The target was a DUF1795 domain-containing protein from Deinococcus: MVVAPGTPPPAVLQLFFAPYQSEGNGTAALKEFIGGVEESLTGGGQATLKRISSRPRTVGGIKGTERLYNLTLNANGAVVRLQYWYGLSKRNLLSVQFTTGPATSASQKTVFDKTLSSLKIK

The starting nanobody, numbered sequentially along its chain, was: EVQLVESGGGLVQAGGSLRLSCVASGITLGLAQAAWYRQPPGNERDWVATIIYRFTEYADSVKGRFTVSRDNAKNTLYLQMNSLEPEDTATYYCWDLILLIWGQGTLVTVSS

A model of the two together, with the target as the first chain:
């Protein structure tokens, strides 16, 4: 999703695909990726990450994990809502990330869930 | 209160190199997950590169020529641009994927 400068959007969908240097052990690479993402979100203690849920979910034929988070910015109490999916193909670490402001509306969640269900990963 | 400021743009001849910087100020997270975009004159904004933790992804048009990196201690995102071509002429923006904010942009002009 492309957004104009100076006007922050209420929600953003981000797709991330990265090759990994695993000698046949993508599970370890995926675990490091998820842990690194979660650690980076705390900003060295400048934000508090709360995992709301974690459940299996298949996207594009890839079995993965969906996690919902609330991220509280400690300086002002603002909350960013994160709905991330993490997956692993033979060649790539995969993530689909949906980021919203303080509340995710029912319609926005429905759009995200439909987008995930329609994704095809090759 | 929260600002992203790009710098390092300018005029460069084809084949040259530039390094862009994006500094987050007044911010609790500082580009923890971030991307570079560019907007060529008269065109839409195009994705260039993303960095999440230590992992990176690039648009096909810049792979092998551009490198995104982050200095966590300085809350600074970098874009190293090598082998520049006139088609790389654009205003370059950094984007914070967590805070959903844009920088103001820095202009890169690549002359033939």
């Amino acid at each position: 999703m492309v957004v104009a400068p100076g006007t922050p959007p209420p929600a953003v969908l981000q797709l991330f695909f990265a090759p990994y240097q695993s000698e046949g052990n993508g599970t370890a690479a995926l675990k490091e990726f998820i842990g690194g993402v979660e650690e980076s979100l705390t900003g060295g203690g400048q934000a508090t990450l709360k995992r709301i849920s974690s459940r299996p979910r298949t996207v594009g034929g890839i079995k993965g994990t969906e996690r919902l988070y609330n991220l509280t910015l400690n300086a002002n109490g603002a909350v960013v809502r994160l709905q991330y999916w993490y997956g692993l193909s033979k060649r790539n670490l995969l993530s689909v990330q949906f980021t919203t402001g303080p509340a995710t509306s029912a319609s926005q969640k429905t759009v995200f869930d439909k987008t995930l269900s329609s994704l095809k990963i090759k | 209160e929260v600002q992203l400021v790009e710098s390092g743009g300018g005029l460069v001849q084809a084949g040259g190199s530039l390094r862009l910087s994006c500094v987050a100020s007044g911010i609790t997270l500082g580009l923890a997950q971030a991307a570079w975009y560019r907007q060529p004159p008269g065109n839409e904004r195009d994705w260039v590169a993303t960095i999440i933790y230590r992992f990176t992804e690039y648009a096909d048009s810049v792979k092998g020529r551009f490198t995104v990196s982050r200095d966590n201690a300085k809350n600074t995102l970098y874009l190293q641009m090598n082998s520049l071509e006139p088609e790389d002429t654009a205003t370059y923006y950094c984007w914070d994927l967590i805070l959903l904010i844009w920088g103001q942009g820095t202009l890169v002009t690549v002359s033939s």

Every structure and every shift in binding described here came from computation, not experiment.

The first mutant, p.Ile52Lys + p.Phe55Ile, was predicted to bind far more weakly than the starting design, which remained the incumbent. Both original CDR2 residues had rested against target Phe16 and Phe33, with binder Phe55 also reaching target Ala18 and Leu93. The mutant could not be placed reliably, but a charge beside this aromatic patch and the loss of a ring covering it were both plausible costs.

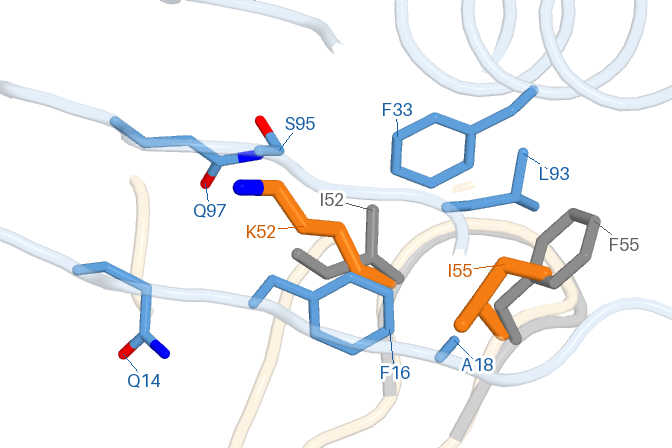
The p.Ile52Lys + p.Phe55Ile mutant is overlaid on the earlier pose near target Phe16, Phe33 and Leu93, with old side chains gray, new ones orange and target residues blue. Dashes in these pictures mark polar contacts in a single prediction; the text follows the consensus of the predictions, so the two can differ.

With p.Thr28Val + p.Trp95Tyr, predicted affinity was essentially unchanged, and neither change was kept. In CDR1, a backbone hydrogen bond from Thr28 to target Gln46 gave way to simple packing. In CDR3, Trp95 had covered target Val3, Pro9 and Val12, whereas tyrosine only grazed Val12, suggesting that some of this coverage was dispensable.

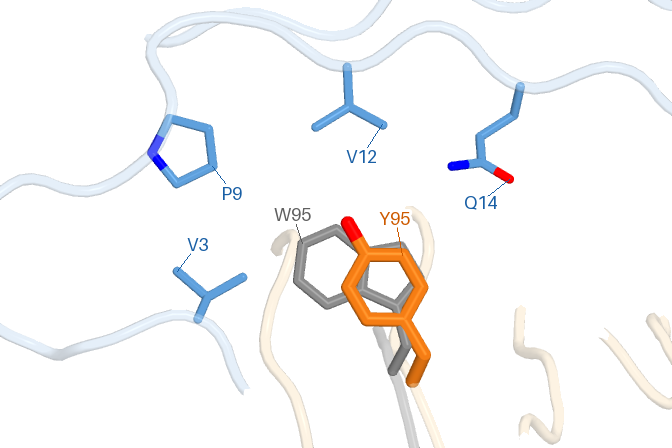
The p.Trp95Tyr change is shown beside target Val3, Pro9 and Val12.

Predicted affinity increased with p.Ala34Gly + p.Ile52Gln, which became the incumbent. Position 34 in CDR1 made no stable target contact before or after. Binder Gln52 stayed against target Phe16, gave up Phe33 and formed a hydrogen bond to target Gln97, while binder Phe55 lost target Ala18. Pairing with a polar group at the edge of the aromatic patch may have helped, although the two changes were not separated.

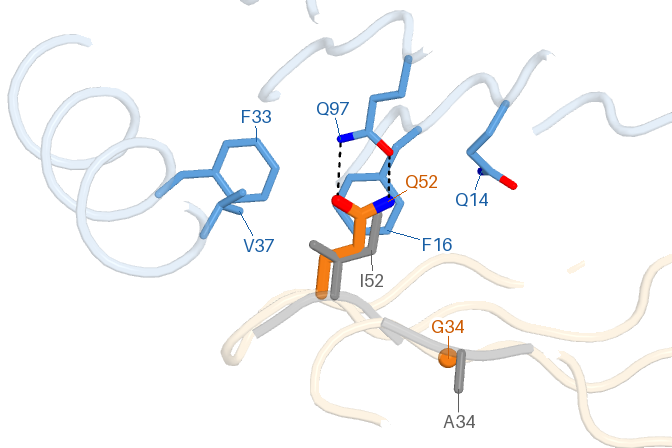
The p.Ala34Gly + p.Ile52Gln changes appear with target Phe16, Phe33 and Gln97.

The pair p.Arg54Asp + p.Leu100Val sharply decreased predicted affinity. Arg54 in CDR2 had formed a salt bridge with target Glu32, and Leu100 in CDR3 had sat against target Val12 and Thr99. No trustworthy complex emerged, but aspartate could have repelled the glutamate, and valine may have been too short to fill the leucine's place.

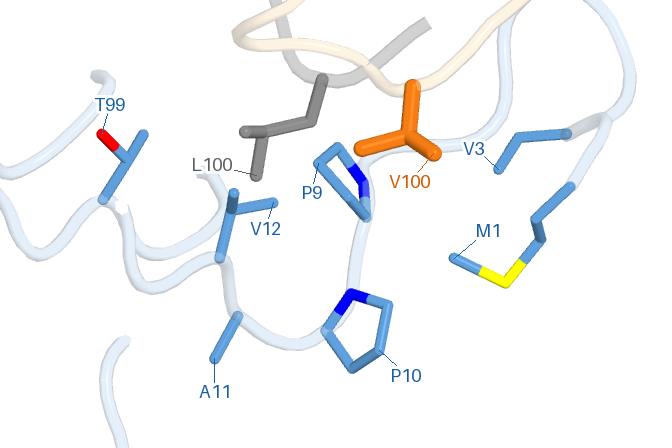
The p.Leu100Val change is drawn near target Pro9, Val12 and Thr99.

On its own, p.Gln52Leu was predicted to bind much more weakly. Leucine contacted target Phe16, Phe33 and Val37 but could not hydrogen-bond to Gln97, and elsewhere binder Ile27 parted from target Asn76. Wider hydrophobic contact apparently did not make up for the polar interaction.

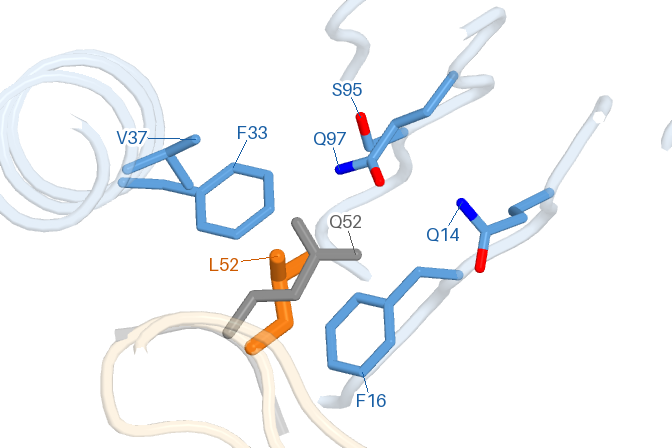
Target Phe16, Phe33, Val37 and Gln97 surround p.Gln52Leu.

At the same position, p.Gln52Asn gave a large decrease in predicted affinity, and its binding geometry was uncertain. Asparagine kept the amide but was one methylene shorter. Taken with the leucine result, this suggested that the incumbent relied on both the polar tip and the length of glutamine to lie against target Phe16 while reaching Gln97.

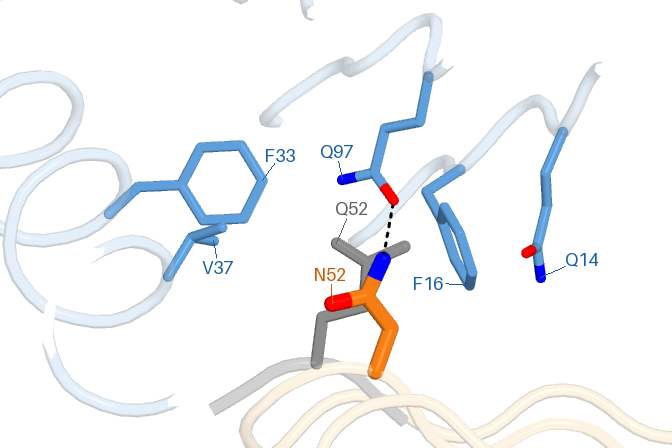
The p.Gln52Asn change is shown with target Phe16 and Gln97.

The mutant p.Ile27Val + p.Leu97Asp was predicted to bind far more weakly. In CDR1, valine lost the contacts that Ile27 had made with target Ala75 and Asn76. In CDR3, Leu97 had leaned on target Gln14, whereas aspartate only brushed Gln14, Tyr84, Gln97 and Thr99. Binder Leu99 also left target Leu73, although binder Thr28 and Leu29 gained some packing. A carboxylate shielded from water without a good partner may have contributed.

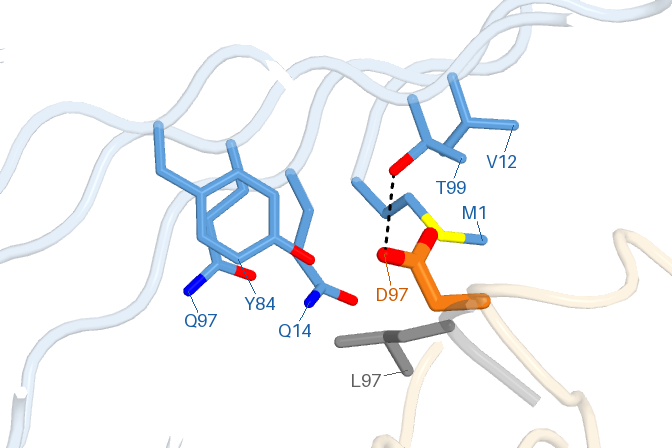
The p.Leu97Asp change appears among target Gln14, Tyr84, Gln97 and Thr99.

For p.Thr28Glu + p.Gln33Lys, predicted affinity fell steeply, and the complex could not be modelled with confidence. Both CDR1 residues had made only light contact, Thr28 with target Gln46 and Gln33 with target Val37, Ser40, Leu41, Tyr84 and Gln97. None of those neighbours offered a countercharge, which may have made either new charge hard to accommodate.

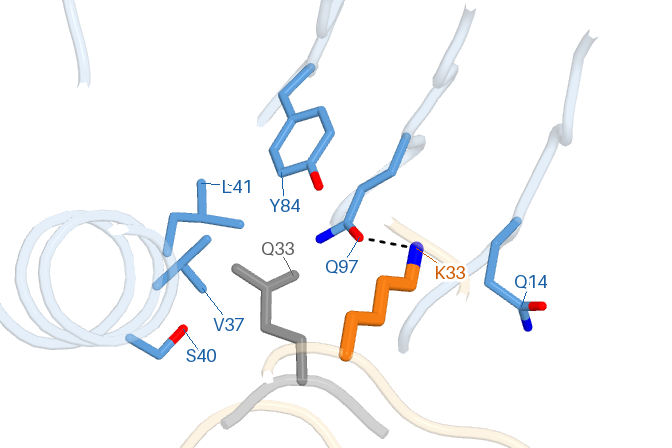
Target Val37, Ser40, Leu41 and Tyr84 are drawn around p.Gln33Lys.

The CDR2 change p.Thr50Ile greatly decreased predicted affinity. Threonine had lain against target Phe16, a contact that isoleucine might have seemed suited to. With no dependable structure for the mutant the cause stayed open, though extra bulk or the missing hydroxyl could have mattered.

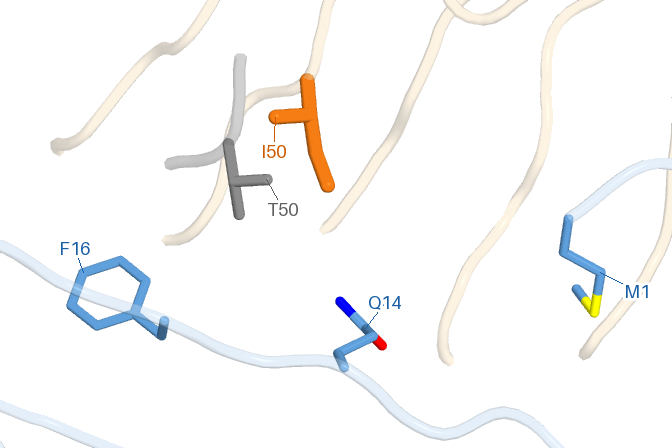
The p.Thr50Ile change is shown next to target Gln14 and Phe16.

A nanobody carrying p.Tyr53Arg + p.Ile98Val was predicted to bind much more weakly and had no convincing placement. Tyr53 in CDR2 had lain over target Glu32 and Gly36, and Ile98 in CDR3 had met target Leu41. Whatever attraction arginine had for the glutamate, the pair removed an aromatic face and trimmed a hydrophobic side chain, either of which could have loosened the fit against this helical surface.

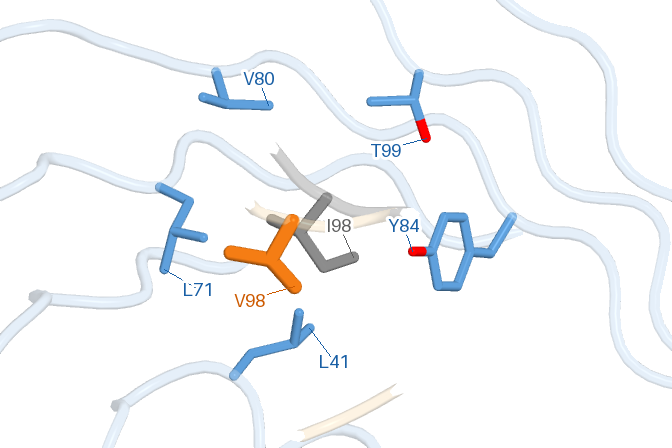
The p.Ile98Val change is overlaid on the earlier pose near target Leu41, Leu71 and Tyr84.

With p.Gln33Asn, predicted affinity decreased. The shorter amide exchanged the glutamine's glancing contacts for a hydrogen bond to target Ser40, while Trp102 in the binder's framework lost target Pro5. A new hydrogen bond was thus no guarantee of improvement, perhaps because forming it compromised the fit elsewhere.

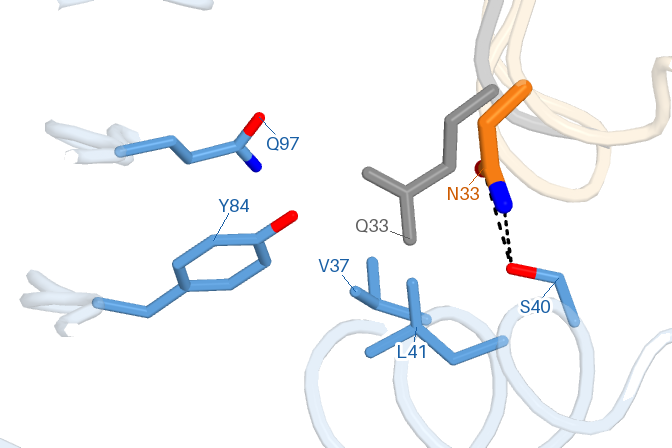
The p.Gln33Asn change appears with target Ser40, Leu41 and Tyr84.

The mutant p.Ile27Lys was predicted to bind more tightly and became the incumbent. Isoleucine had rested on the target loop at Ala75 and Asn76, whereas lysine only skimmed target Gln46 and Ala75. Nearby, binder Ala32 left target Ser40 and now met Leu41, and binder Thr28 and Gln33 were hydrogen-bonded to target Gln46 and Tyr84, respectively. The lysine's own contacts did not explain the gain, but a side chain comfortable in water may have let CDR1 settle differently.

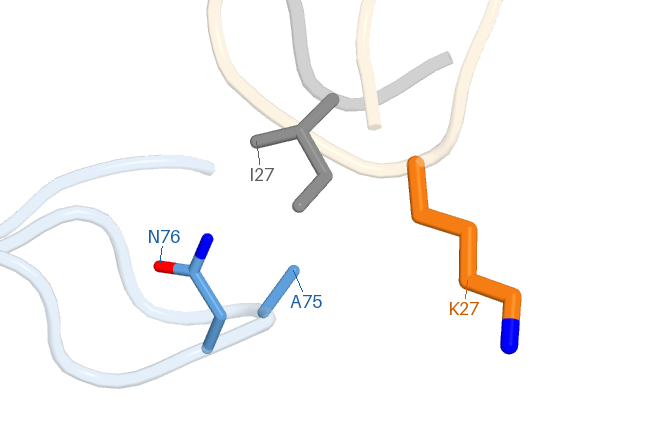
The p.Ile27Lys change is drawn beside target Ala75 and Asn76.

Combining p.Leu29Tyr + p.Phe55Gly brought a large drop in predicted affinity and left the binding mode unresolved. Leu29 in CDR1 had fitted against target Ala47 and Leu73, where tyrosine may have been too bulky. Glycine removed the ring that had covered target Phe16, Phe33 and Leu93, and may also have made CDR2 more flexible.

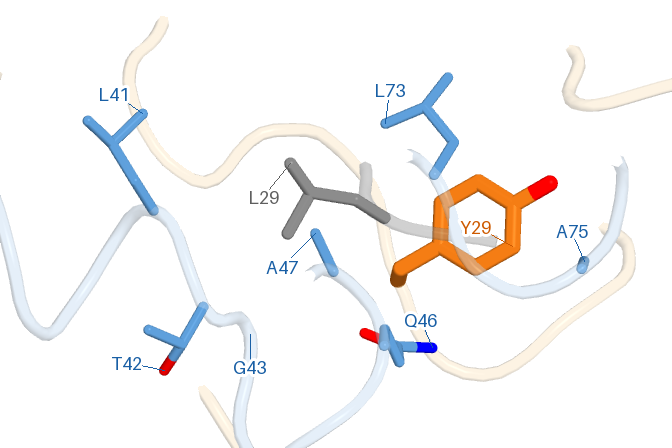
The p.Leu29Tyr change is overlaid on the earlier pose near target Ala47 and Leu73.

The single change p.Tyr53Asn lowered predicted affinity sharply, with no reliable model of the complex. This isolated the importance of the tyrosine that had covered target Glu32 and Gly36. A glycine leaves the surface of a helix open to a flat ring, and a small amide probably could not cover it in the same way.

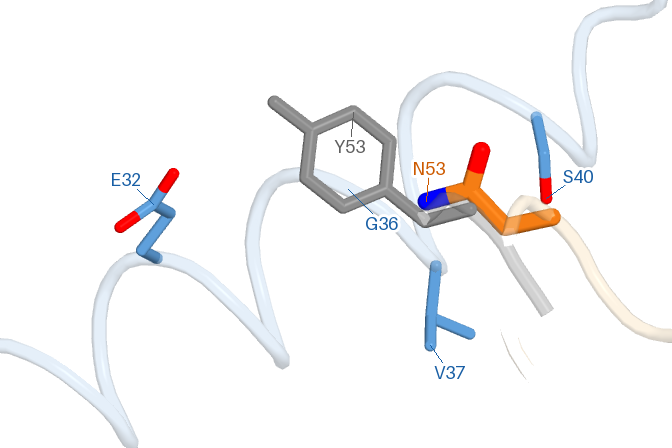
Target Glu32, Gly36 and Ser40 are shown alongside p.Tyr53Asn.

For p.Phe55Tyr, predicted affinity stayed about level, and the incumbent was retained. The ring kept its contacts with target Phe16, Phe33 and Leu93, added Tyr20 and hydrogen-bonded to Glu32. The site appeared to accept either aromatic residue, with the cost of taking the hydroxyl out of water perhaps cancelling its new bond.

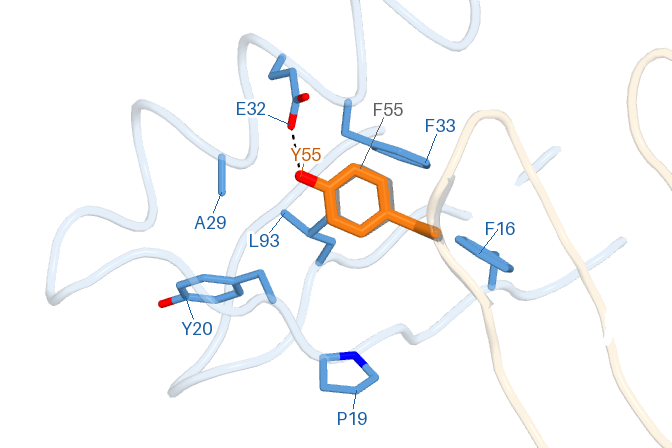
The p.Phe55Tyr change appears among target Phe16, Tyr20, Glu32, Phe33 and Leu93.

In CDR3, p.Leu99Phe produced a mutant predicted to bind far more weakly. Phenylalanine met target Leu73 as leucine had, and binder Phe55 regained target Ala18, but the backbone hydrogen bond between binder Thr28 and target Gln46 disappeared. The larger ring may have displaced neighbouring loops, although these contacts hardly accounted for so large an effect.

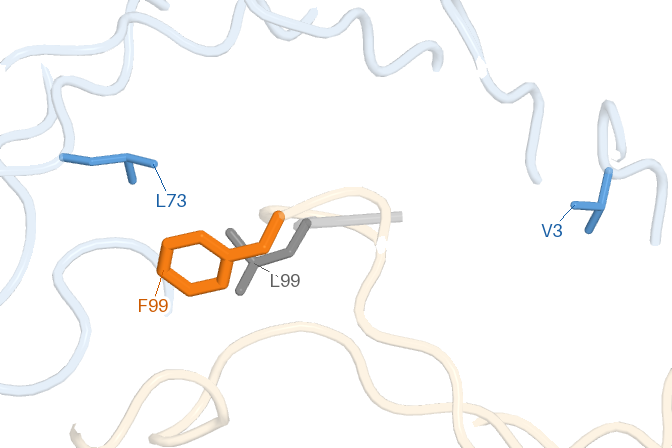
The p.Leu99Phe change is shown with target Val3 and Leu73.

Predicted affinity decreased with the CDR1 change p.Ala32Thr. Alanine had touched target Leu41, whereas threonine lay against Ser40, and the hydrogen bonds from binder Thr28 and Gln33 to target Gln46 and Tyr84 were lost. Binder Gln52 gained contact with target Phe33, and binder Leu97 a backbone hydrogen bond with target Gln14. The branched side chain seemed to have shifted the interface at the expense of CDR1.

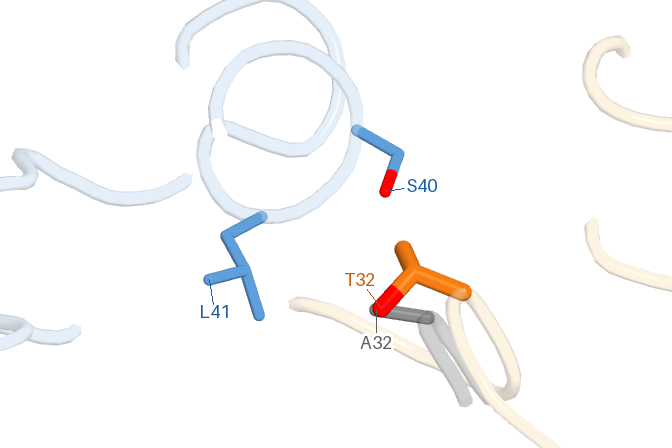
Target Ser40 and Leu41 are drawn next to p.Ala32Thr.

The p.Leu100Tyr mutant was predicted to bind much more weakly, and its position on the target was uncertain. Leucine had nestled against target Val12 and Thr99, a patch of strand that may have lacked room for a long, rigid ring with a polar tip.

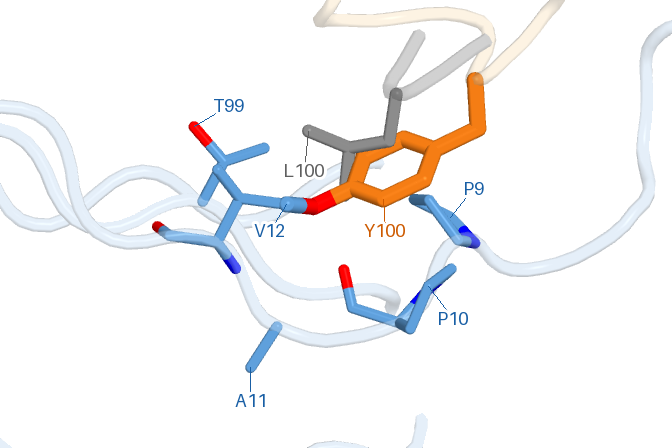
The p.Leu100Tyr change appears near target Pro9, Val12 and Thr99.

With p.Thr28Arg + p.Leu29Phe, predicted affinity decreased greatly. Arginine made only faint contact with target Gln46, without the backbone hydrogen bond. Phenylalanine kept target Ala47 but exchanged Leu73 for Gly43 and Leu71. The two larger side chains may have reseated CDR1, though their shares of the loss could not be told apart.

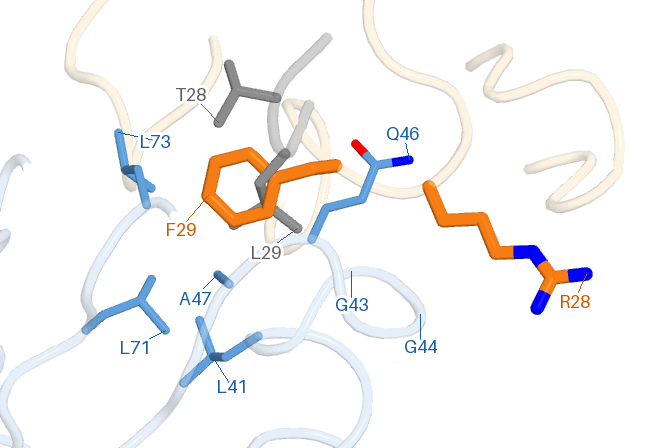
The p.Thr28Arg + p.Leu29Phe changes are shown with target Gly43, Gln46, Ala47, Leu71 and Leu73.

The best design overall carried p.Ile27Lys + p.Ala34Gly + p.Ile52Gln, had a confidently modelled interface and was predicted to bind far more tightly than the starting nanobody: EVQLVESGGGLVQAGGSLRLSCVASGKTLGLAQGAWYRQPPGNERDWVATIQYRFTEYADSVKGRFTVSRDNAKNTLYLQMNSLEPEDTATYYCWDLILLIWGQGTLVTVSS

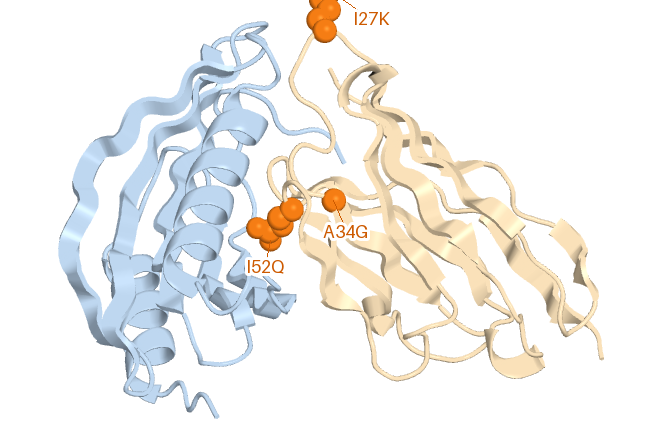
The whole final complex is shown with the target pale blue, the binder pale orange and the side chains that differ from the start as orange spheres.

Against this target, the predictions favored a CDR2 that covered the aromatic patch around target Phe16 and Phe33 and paired with the polar groups at its rim. On the binder, that meant threonine at 50, glutamine at 52 to reach target Gln97, tyrosine at 53 over target Gly36, and phenylalanine or tyrosine at 55. Binder Arg54 paired with target Glu32 and binder Glu57 with the backbone of target Phe17, though neither was tested alone. Aliphatic residues at binder positions 29 and 97 to 100 carried much of the remaining interface, meeting target Val12, Gln14, Leu41, Ala47, Leu73 and Thr99. In CDR1, the models preferred lysine to isoleucine at 27, a small side chain at 32 and glutamine at 33, with the hydrogen bonds to target Gln46 and Tyr84 intact. They disfavored extra bulk at binder positions 32, 50, 99 and 100, shorter amides at 33 and 52, and leucine at 52. New charges within the interface also fared poorly, although they were only tried in paired changes.